The target is a cytochrome c domain-containing protein from an unclassified Chloroflexota bacterium, and the sequence used here may be just one domain of it. Its site combines a helical patch, including Q37, Q38, E42 and C43, with loops carrying L53 and the stretch from N93 to R98.

Target sequence: MMRPGFLACAALVMVMAACQEPPATEPVARGRQVFRQQGCAECHRIDGSGGTLGPDLSHIATVAAGRRAGASPEEYIRESLDSPGAYVVPGYNDVMPRGLTRRLSAFEVDSLVRYLMTHR

The starting binder was a 72-residue miniprotein that laid two helices against this surface.

Starting sequence: GPLSASELRSQIEMTEEMIERMEENIRDVEAKLKKAKSKSKEKKELEAQLAKMYAQLEELYQMLERLEEALA

The two are predicted to dock like this:
């Protein structure tokens, strides 16, 4: 009765489990996860990859200093996440979604800001 | 890793908002184009801008299609 052995062997090979990535506890690493999970790279280049619908973020911590009078780079980044229409970079369209910070925890927002602040 | 169903639905909703905003921006440029003088520099610049905006709108629809396929 050799027929049952063929079925067991065939079933063993083909399962690829889709697993969710565990949340990082280190803020910069968590911010990188949030950036990917929220789809930011679909519209923003960062470190040479990503879409071009929004501004390049590769040097955002440096270039942000001149965009809003009286705002630090961190304050500018936080404003852009919370109220993206408050300042639209010349040459870009006002299309970034609203409500991102309401969908994230305070730790996730702070982590995303910290991740972006590593990009000088 | 791959996105969860809830993350995919969230990105679909955000992409639909981006499409709506781009369509509004396109209508604004089209209105300016109708007022521009024939063969003017302004008209040529608005036409070039509009061509870029339509290409970007197509990118958004392709993004939406990919997200919807991943959810299905």
């Amino acid at each position: 009765m050799m027929r049952p052995g063929f079925l067991a062997c065939a079933a063993l090979v083909m399962v690829m489990a889709a697993c969710q990535e565990p949340p990082a506890t280190e803020p910069v690493a968590r911010g990188r996860q949030v950036f990917r999970q929220q789809g930011c790279a679909e519209c923003h280049r960062i470190d040479g990859s990503g879409g071009t619908l929004g501004p390049d973020l590769s040097h955002i911590a440096t270039v942000a200093a001149g965009r809003r009078a009286g705002a630090s780079p961190e304050e500018y980044i936080r404003e852009s996440l919370d109220s993206p229409g408050a300042y639209v970079v010349p040459g870009y369209n006002d299309v970034m979604p609203r409500g991102l910070t309401r969908r994230l925890s305070a730790f996730e927002v702070d982590s995303l800001v910290r991740y972006l602040m590593t990009h000088r | 890793g791959p996105l969860s169903a809830s993350e995919l639905r969230s990105q679909i909703e955000m992409t639909e908002e981006m499409i709506e905003r781009m369509e509004e921006n396109i209508r604004d440029v089209e209105a300016k184009l109708k007022k521009a003088k024939s063969k003017s520099k302004e008209k040529k610049e608005l036409e070039a801008q509009l061509a870029k905006m339509y290409a970007q709108l197509e990118e958004l629809y392709q993004m939406l299609e990919r997200l919807e396929e991943a959810l299905a």

All structures and effects below come from a prediction model, and real binding may differ. Each candidate was made by editing the running best and was then compared with it.

The first candidate, Q11K/M63P, was predicted to weaken binding. In the binder's first helix, Q11 had hydrogen-bonded to the backbone of target Q37 and rested against target Q38. Lysine bonded to the target backbone at R36 and Q37 but gave up the Q38 contact. In the second helix, proline lost methionine's contact with target E42, and the salt bridge from binder R66 to E42 went too. Proline tends to disrupt helices, though either edit could have been responsible.

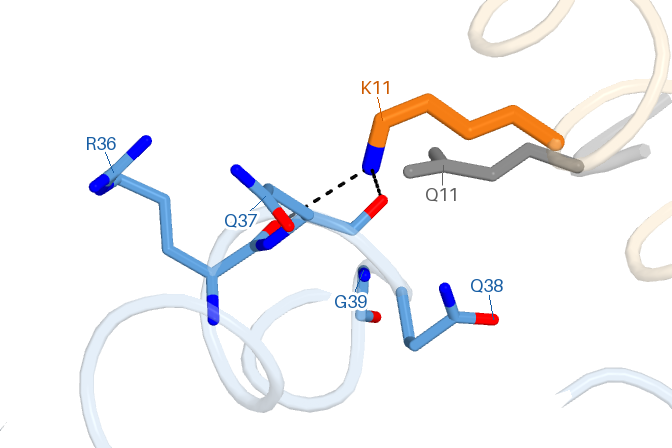
Q11K beside target R36, Q37, Q38 and G39, with the old side chain in gray, the new one in orange and target residues in blue. The close-ups each come from a single predicted structure, whose polar contacts are dashed; the text counts only contacts that most of the models share.

R21N/R66L also ranked worse. Binder R21, in the first helix, had lain against target V95 and R98, close to the latter's positive charge. Asparagine removed that possible repulsion and hydrogen-bonded to the V95 backbone, but no longer reached R98. Leucine at 66 gave up the salt bridge to target E42. These losses may have outweighed the gains, which included a hydrogen bond from binder S10 to target Q38.

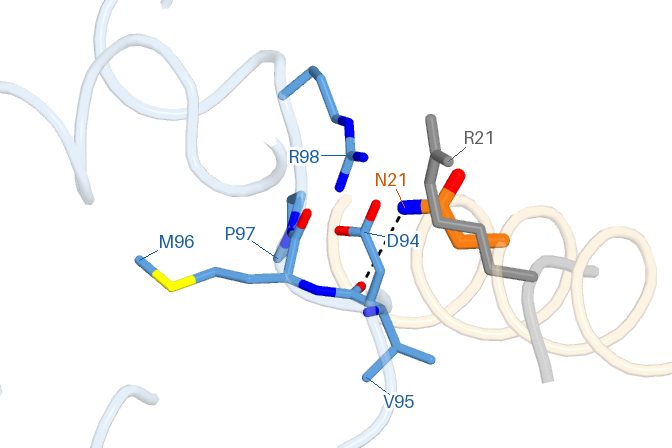
R21N next to the target loop from D94 to R98.

With M18D/E59Q/L60I, the predicted effect was strongly negative. The model could not place this candidate with confidence, so its contacts are unknown. Beforehand, binder M18 had nestled against target C43 and P97, while binder L60 leaned on target L53 and binder E59 only grazed it. Putting a charged aspartate into a nonpolar contact is a plausible cause, but it was not tested alone.

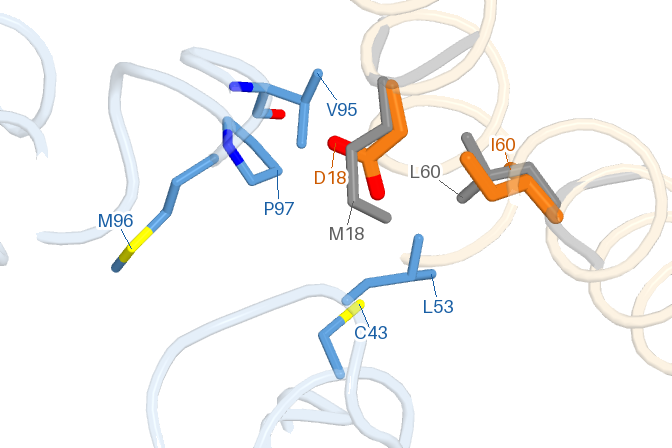
M18D and L60I, laid onto the earlier design's pose, with target C43, L53, V95, M96 and P97.

Q56N left the ranking about where it was. Shortening this second-helix side chain by one carbon preserved its contact with target L53 but lost its hydrogen bond to target N93. That bond apparently contributed little in this design, and the starting sequence remained the running best.

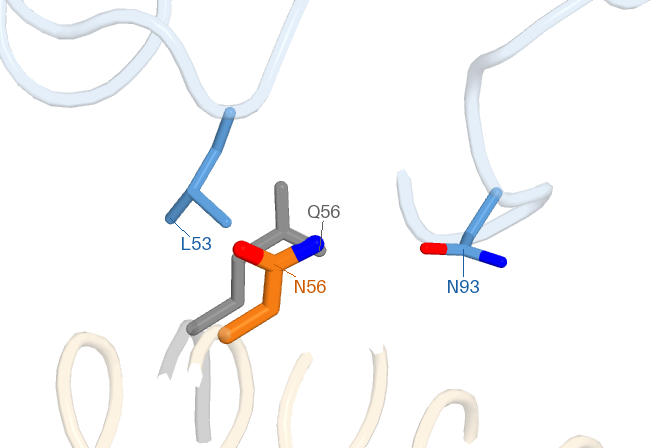
Q56N with target L53 and N93.

Q11A made the binder far less likely to bind, by the model. Alanine had no lasting contact with the target, losing both the hydrogen bond to the Q37 backbone and the contact with Q38. As a lone edit, it suggested that position 11 needs a side chain long enough to reach the target's helix.

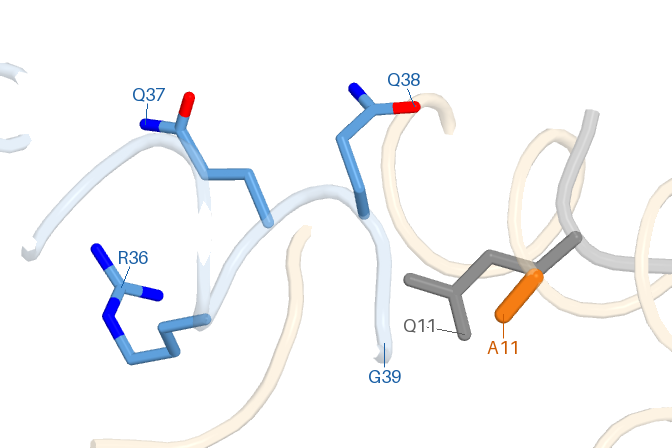
Q11A facing target R36, Q37, Q38 and G39.

S10L/L67Y was predicted to strengthen binding and became the running best. In the first helix, serine had only brushed target R103, whereas leucine settled against it. Near the end of the second helix, tyrosine reached target E42, which the old leucine had not reliably touched. Charged side chains have carbon-rich stems that larger neighbors can cover, which may explain the gain, although the two edits cannot be separated. Binder Q11 also traded its packing against target Q38 for a backbone hydrogen bond, and binder G1 lost its bond to target R36.

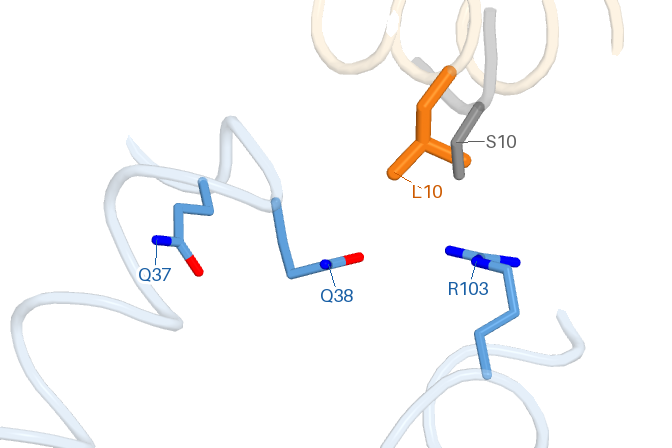
S10L with target Q37, Q38 and R103.

L3I/E17R ranked far worse. Position 3, in the binder's opening loop, made no consistent contact before or after the edit. Binder E17, in the first helix, had rested on target P97 and hydrogen-bonded to the backbone of target R98, and arginine did neither. Glutamate can accept a hydrogen bond from a backbone NH, while arginine cannot and brings a positive charge toward R98. That makes E17R the likelier cause.

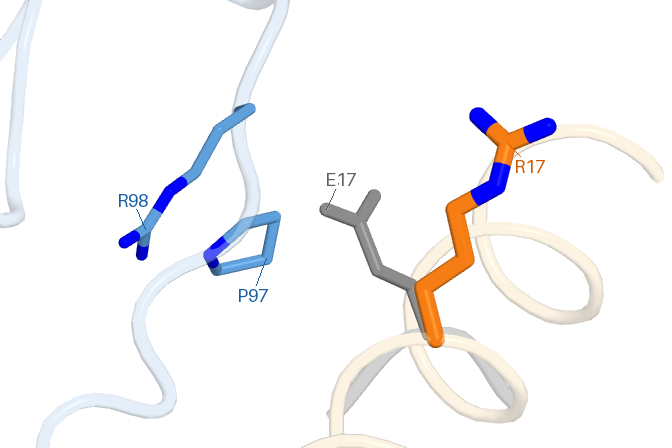
E17R beside target P97 and R98.

For Q11W, the predicted effect was positive, and the edit was carried forward. Glutamine had been bonding to the target backbone at Q37 and Q38. Tryptophan kept the Q37 bond and spread over target Q38, G39 and E42. Its broad ring carries an NH donor, so it probably helped by covering more surface while still meeting the backbone. Elsewhere, binder E59 gained contact with target L53, and binder M63 lost touch with target E42.

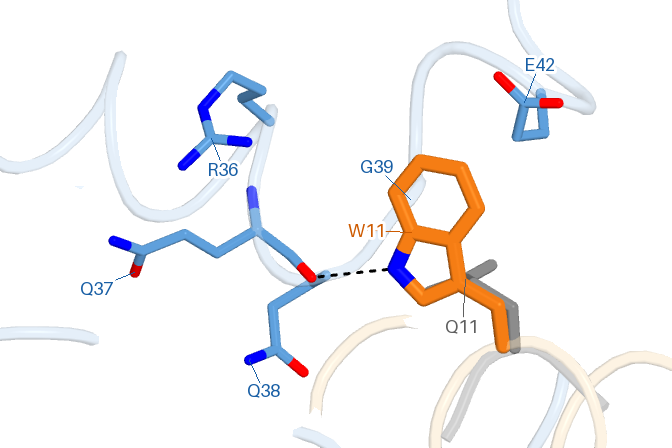
Q11W with target R36, Q37, Q38, G39 and E42.

P2I/L10D/E17K was predicted to weaken binding sharply. Isoleucine in the opening loop lost proline's contact with target C19. Aspartate at 10 formed a salt bridge with target R103, replacing leucine's snug fit against both R103 and Q38. Lysine at 17, like arginine before it, lost the contacts with target P97 and R98. The blame cannot be divided, but the new salt bridge did not rescue the combination.

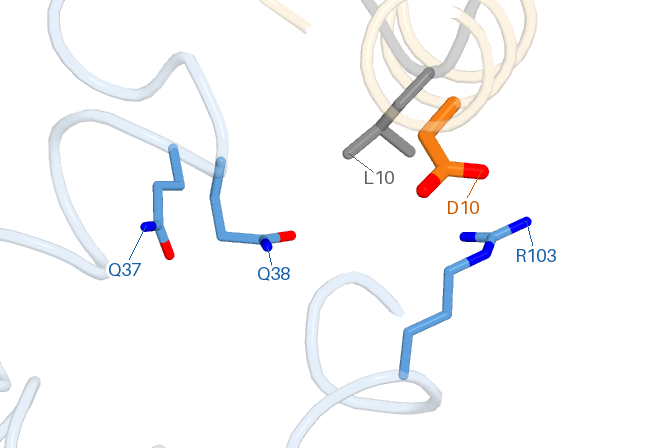
L10D near target Q37, Q38 and R103.

M22Q made essentially no difference to the prediction and was not kept. Glutamine lay against target N93 and V95 just as methionine had, suggesting that this first-helix position accepts a polar side chain of similar length.

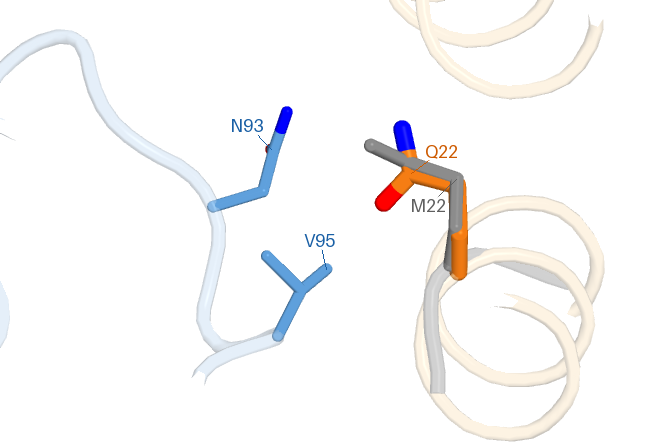
M22Q against target N93 and V95.

M53N/Q56E/L60M, all in the second helix, ranked better and became the running best. Binder N53 hydrogen-bonded to target N93, which methionine had simply touched. Binder E56 retained glutamine's contacts with target L53 and N93, and the longer, flexible M60 reached target V95 as well as L53. Binder K52 gained a hydrogen bond to the backbone of target G91, while binder N25 lost one to the backbone of target D94. A closer match of polar partners to N93 and nonpolar surface to L53 and V95 may explain the result, with no single edit earning the credit.

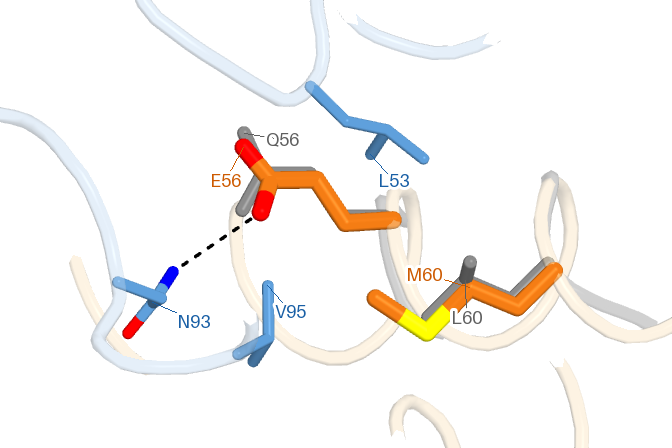
Q56E and L60M with target L53, N93 and V95.

The predicted effect of S40G was neutral. This position lies in the loop between the binder's helices, and neither serine nor glycine engaged the target. Serine stayed.

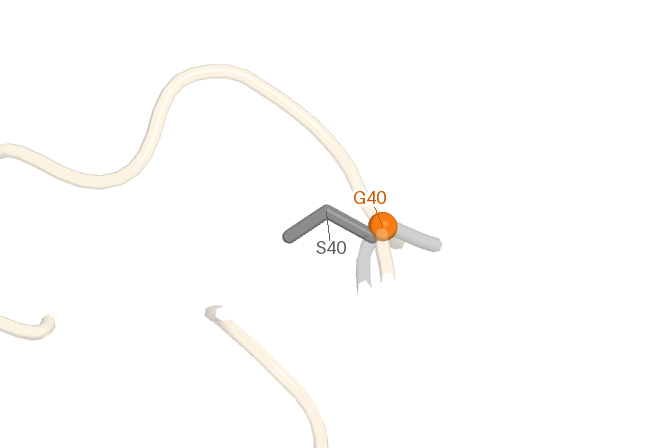
S40G, with no target residue close enough to be drawn.

By the model, M14V/E56D/E59M was much less likely to bind. Each new residue kept its predecessor's partners: binder V14 touched target P97, binder D56 met target L53 and N93, and binder M59 touched target L53. These contacts alone do not explain the drop. Elsewhere, however, binder W11 lost its hold on target Q37 and binder L10 lost target Q38, even as binder R66 regained its salt bridge to target E42. The shorter side chains may have shifted how the binder sat, and valine is also less suited to a helix than methionine.

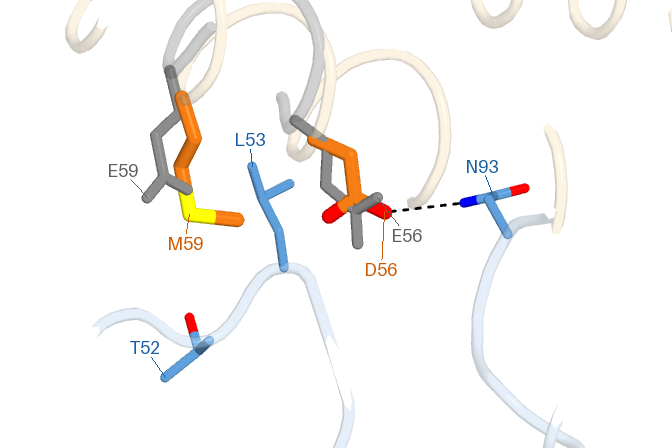
E56D and E59M with target T52, L53 and N93.

E24I ranked about level with the running best and was left behind. Although it sits in the first helix, position 24 made no sustained contact with the target as either glutamate or isoleucine.

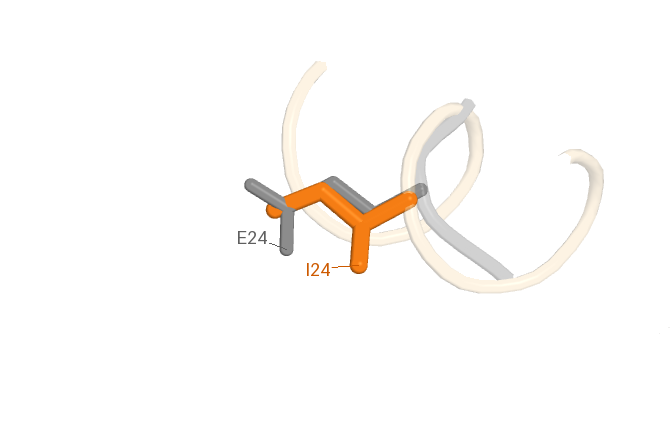
E24I, with no target residue near enough to show.

M22Q/E45R was predicted neither to strengthen nor to weaken binding appreciably. This time, binder Q22 hydrogen-bonded to target N93 while keeping methionine's contact with target V95. Position 45, in the second helix, stayed clear of the target with either charge. The new hydrogen bond brought no evident benefit, and neither edit was kept.

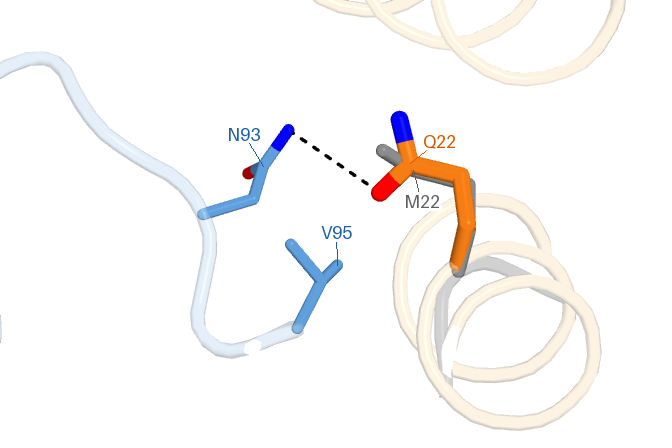
M22Q with target N93 and V95.

For E17F/Y67F, the predicted effect was negative. Phenylalanine at 17 lay against target P97 and R98 but could not make glutamate's backbone hydrogen bond. At 67, the ring still touched target E42 but lacked the hydroxyl that had by now been bonding to it. Binder R21 moved from target R98 to a salt bridge and backbone bond with target D94, binder M18 gained contact with target V95, and binder M63 lost target L53. Either missing hydrogen bond could have contributed to the decline.

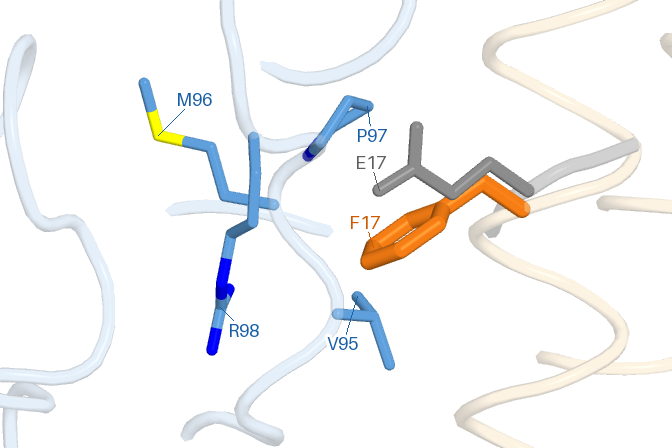
E17F beside target V95, M96, P97 and R98.

The best design overall therefore carried S10L/Q11W/M53N/Q56E/L60M/L67Y. It ranked far better than the start, and its predicted interface was confident.

Final sequence: GPLSASELRLWIEMTEEMIERMEENIRDVEAKLKKAKSKSKEKKELEAQLAKNYAELEEMYQMLERYEEALA

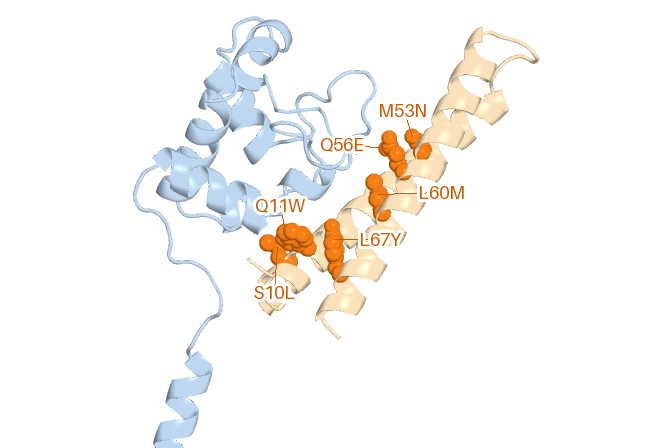
The final complex, with the target in pale blue, the binder in pale orange and the side chains that differ from the start as orange spheres.

Against this target, the predictions favor broad side-chain coverage supported by well-placed hydrogen bonds. The clearest evidence is at binder position 11, where tryptophan spans the target's Q37 to E42 patch and bonds to its backbone. On either side, the favored design has leucine at 10 against target Q38 and R103, and tyrosine at 67 offering a ring and a hydroxyl to target E42.

Along the target's loops, the predictions favor keeping binder M14 and M18 around target P97, glutamate at 17 for the backbone of target R98, and binder R21 against target V95. They also favor polar residues at binder positions 53 and 56 for target N93, with methionine at 60 spanning target L53 and V95. Most of these preferences rest on combined edits and are less certain. Position 22 accepts methionine or glutamine, and the edits tried away from the interface at 24, 40 and 45 made little difference.

The main thing to avoid is a tiny side chain at 11. Positive charge at 17, aspartate at 10 or 18, proline at 63 and the shortening of 14 and 56 together are also suspect, as each appeared in a candidate predicted to bind more weakly.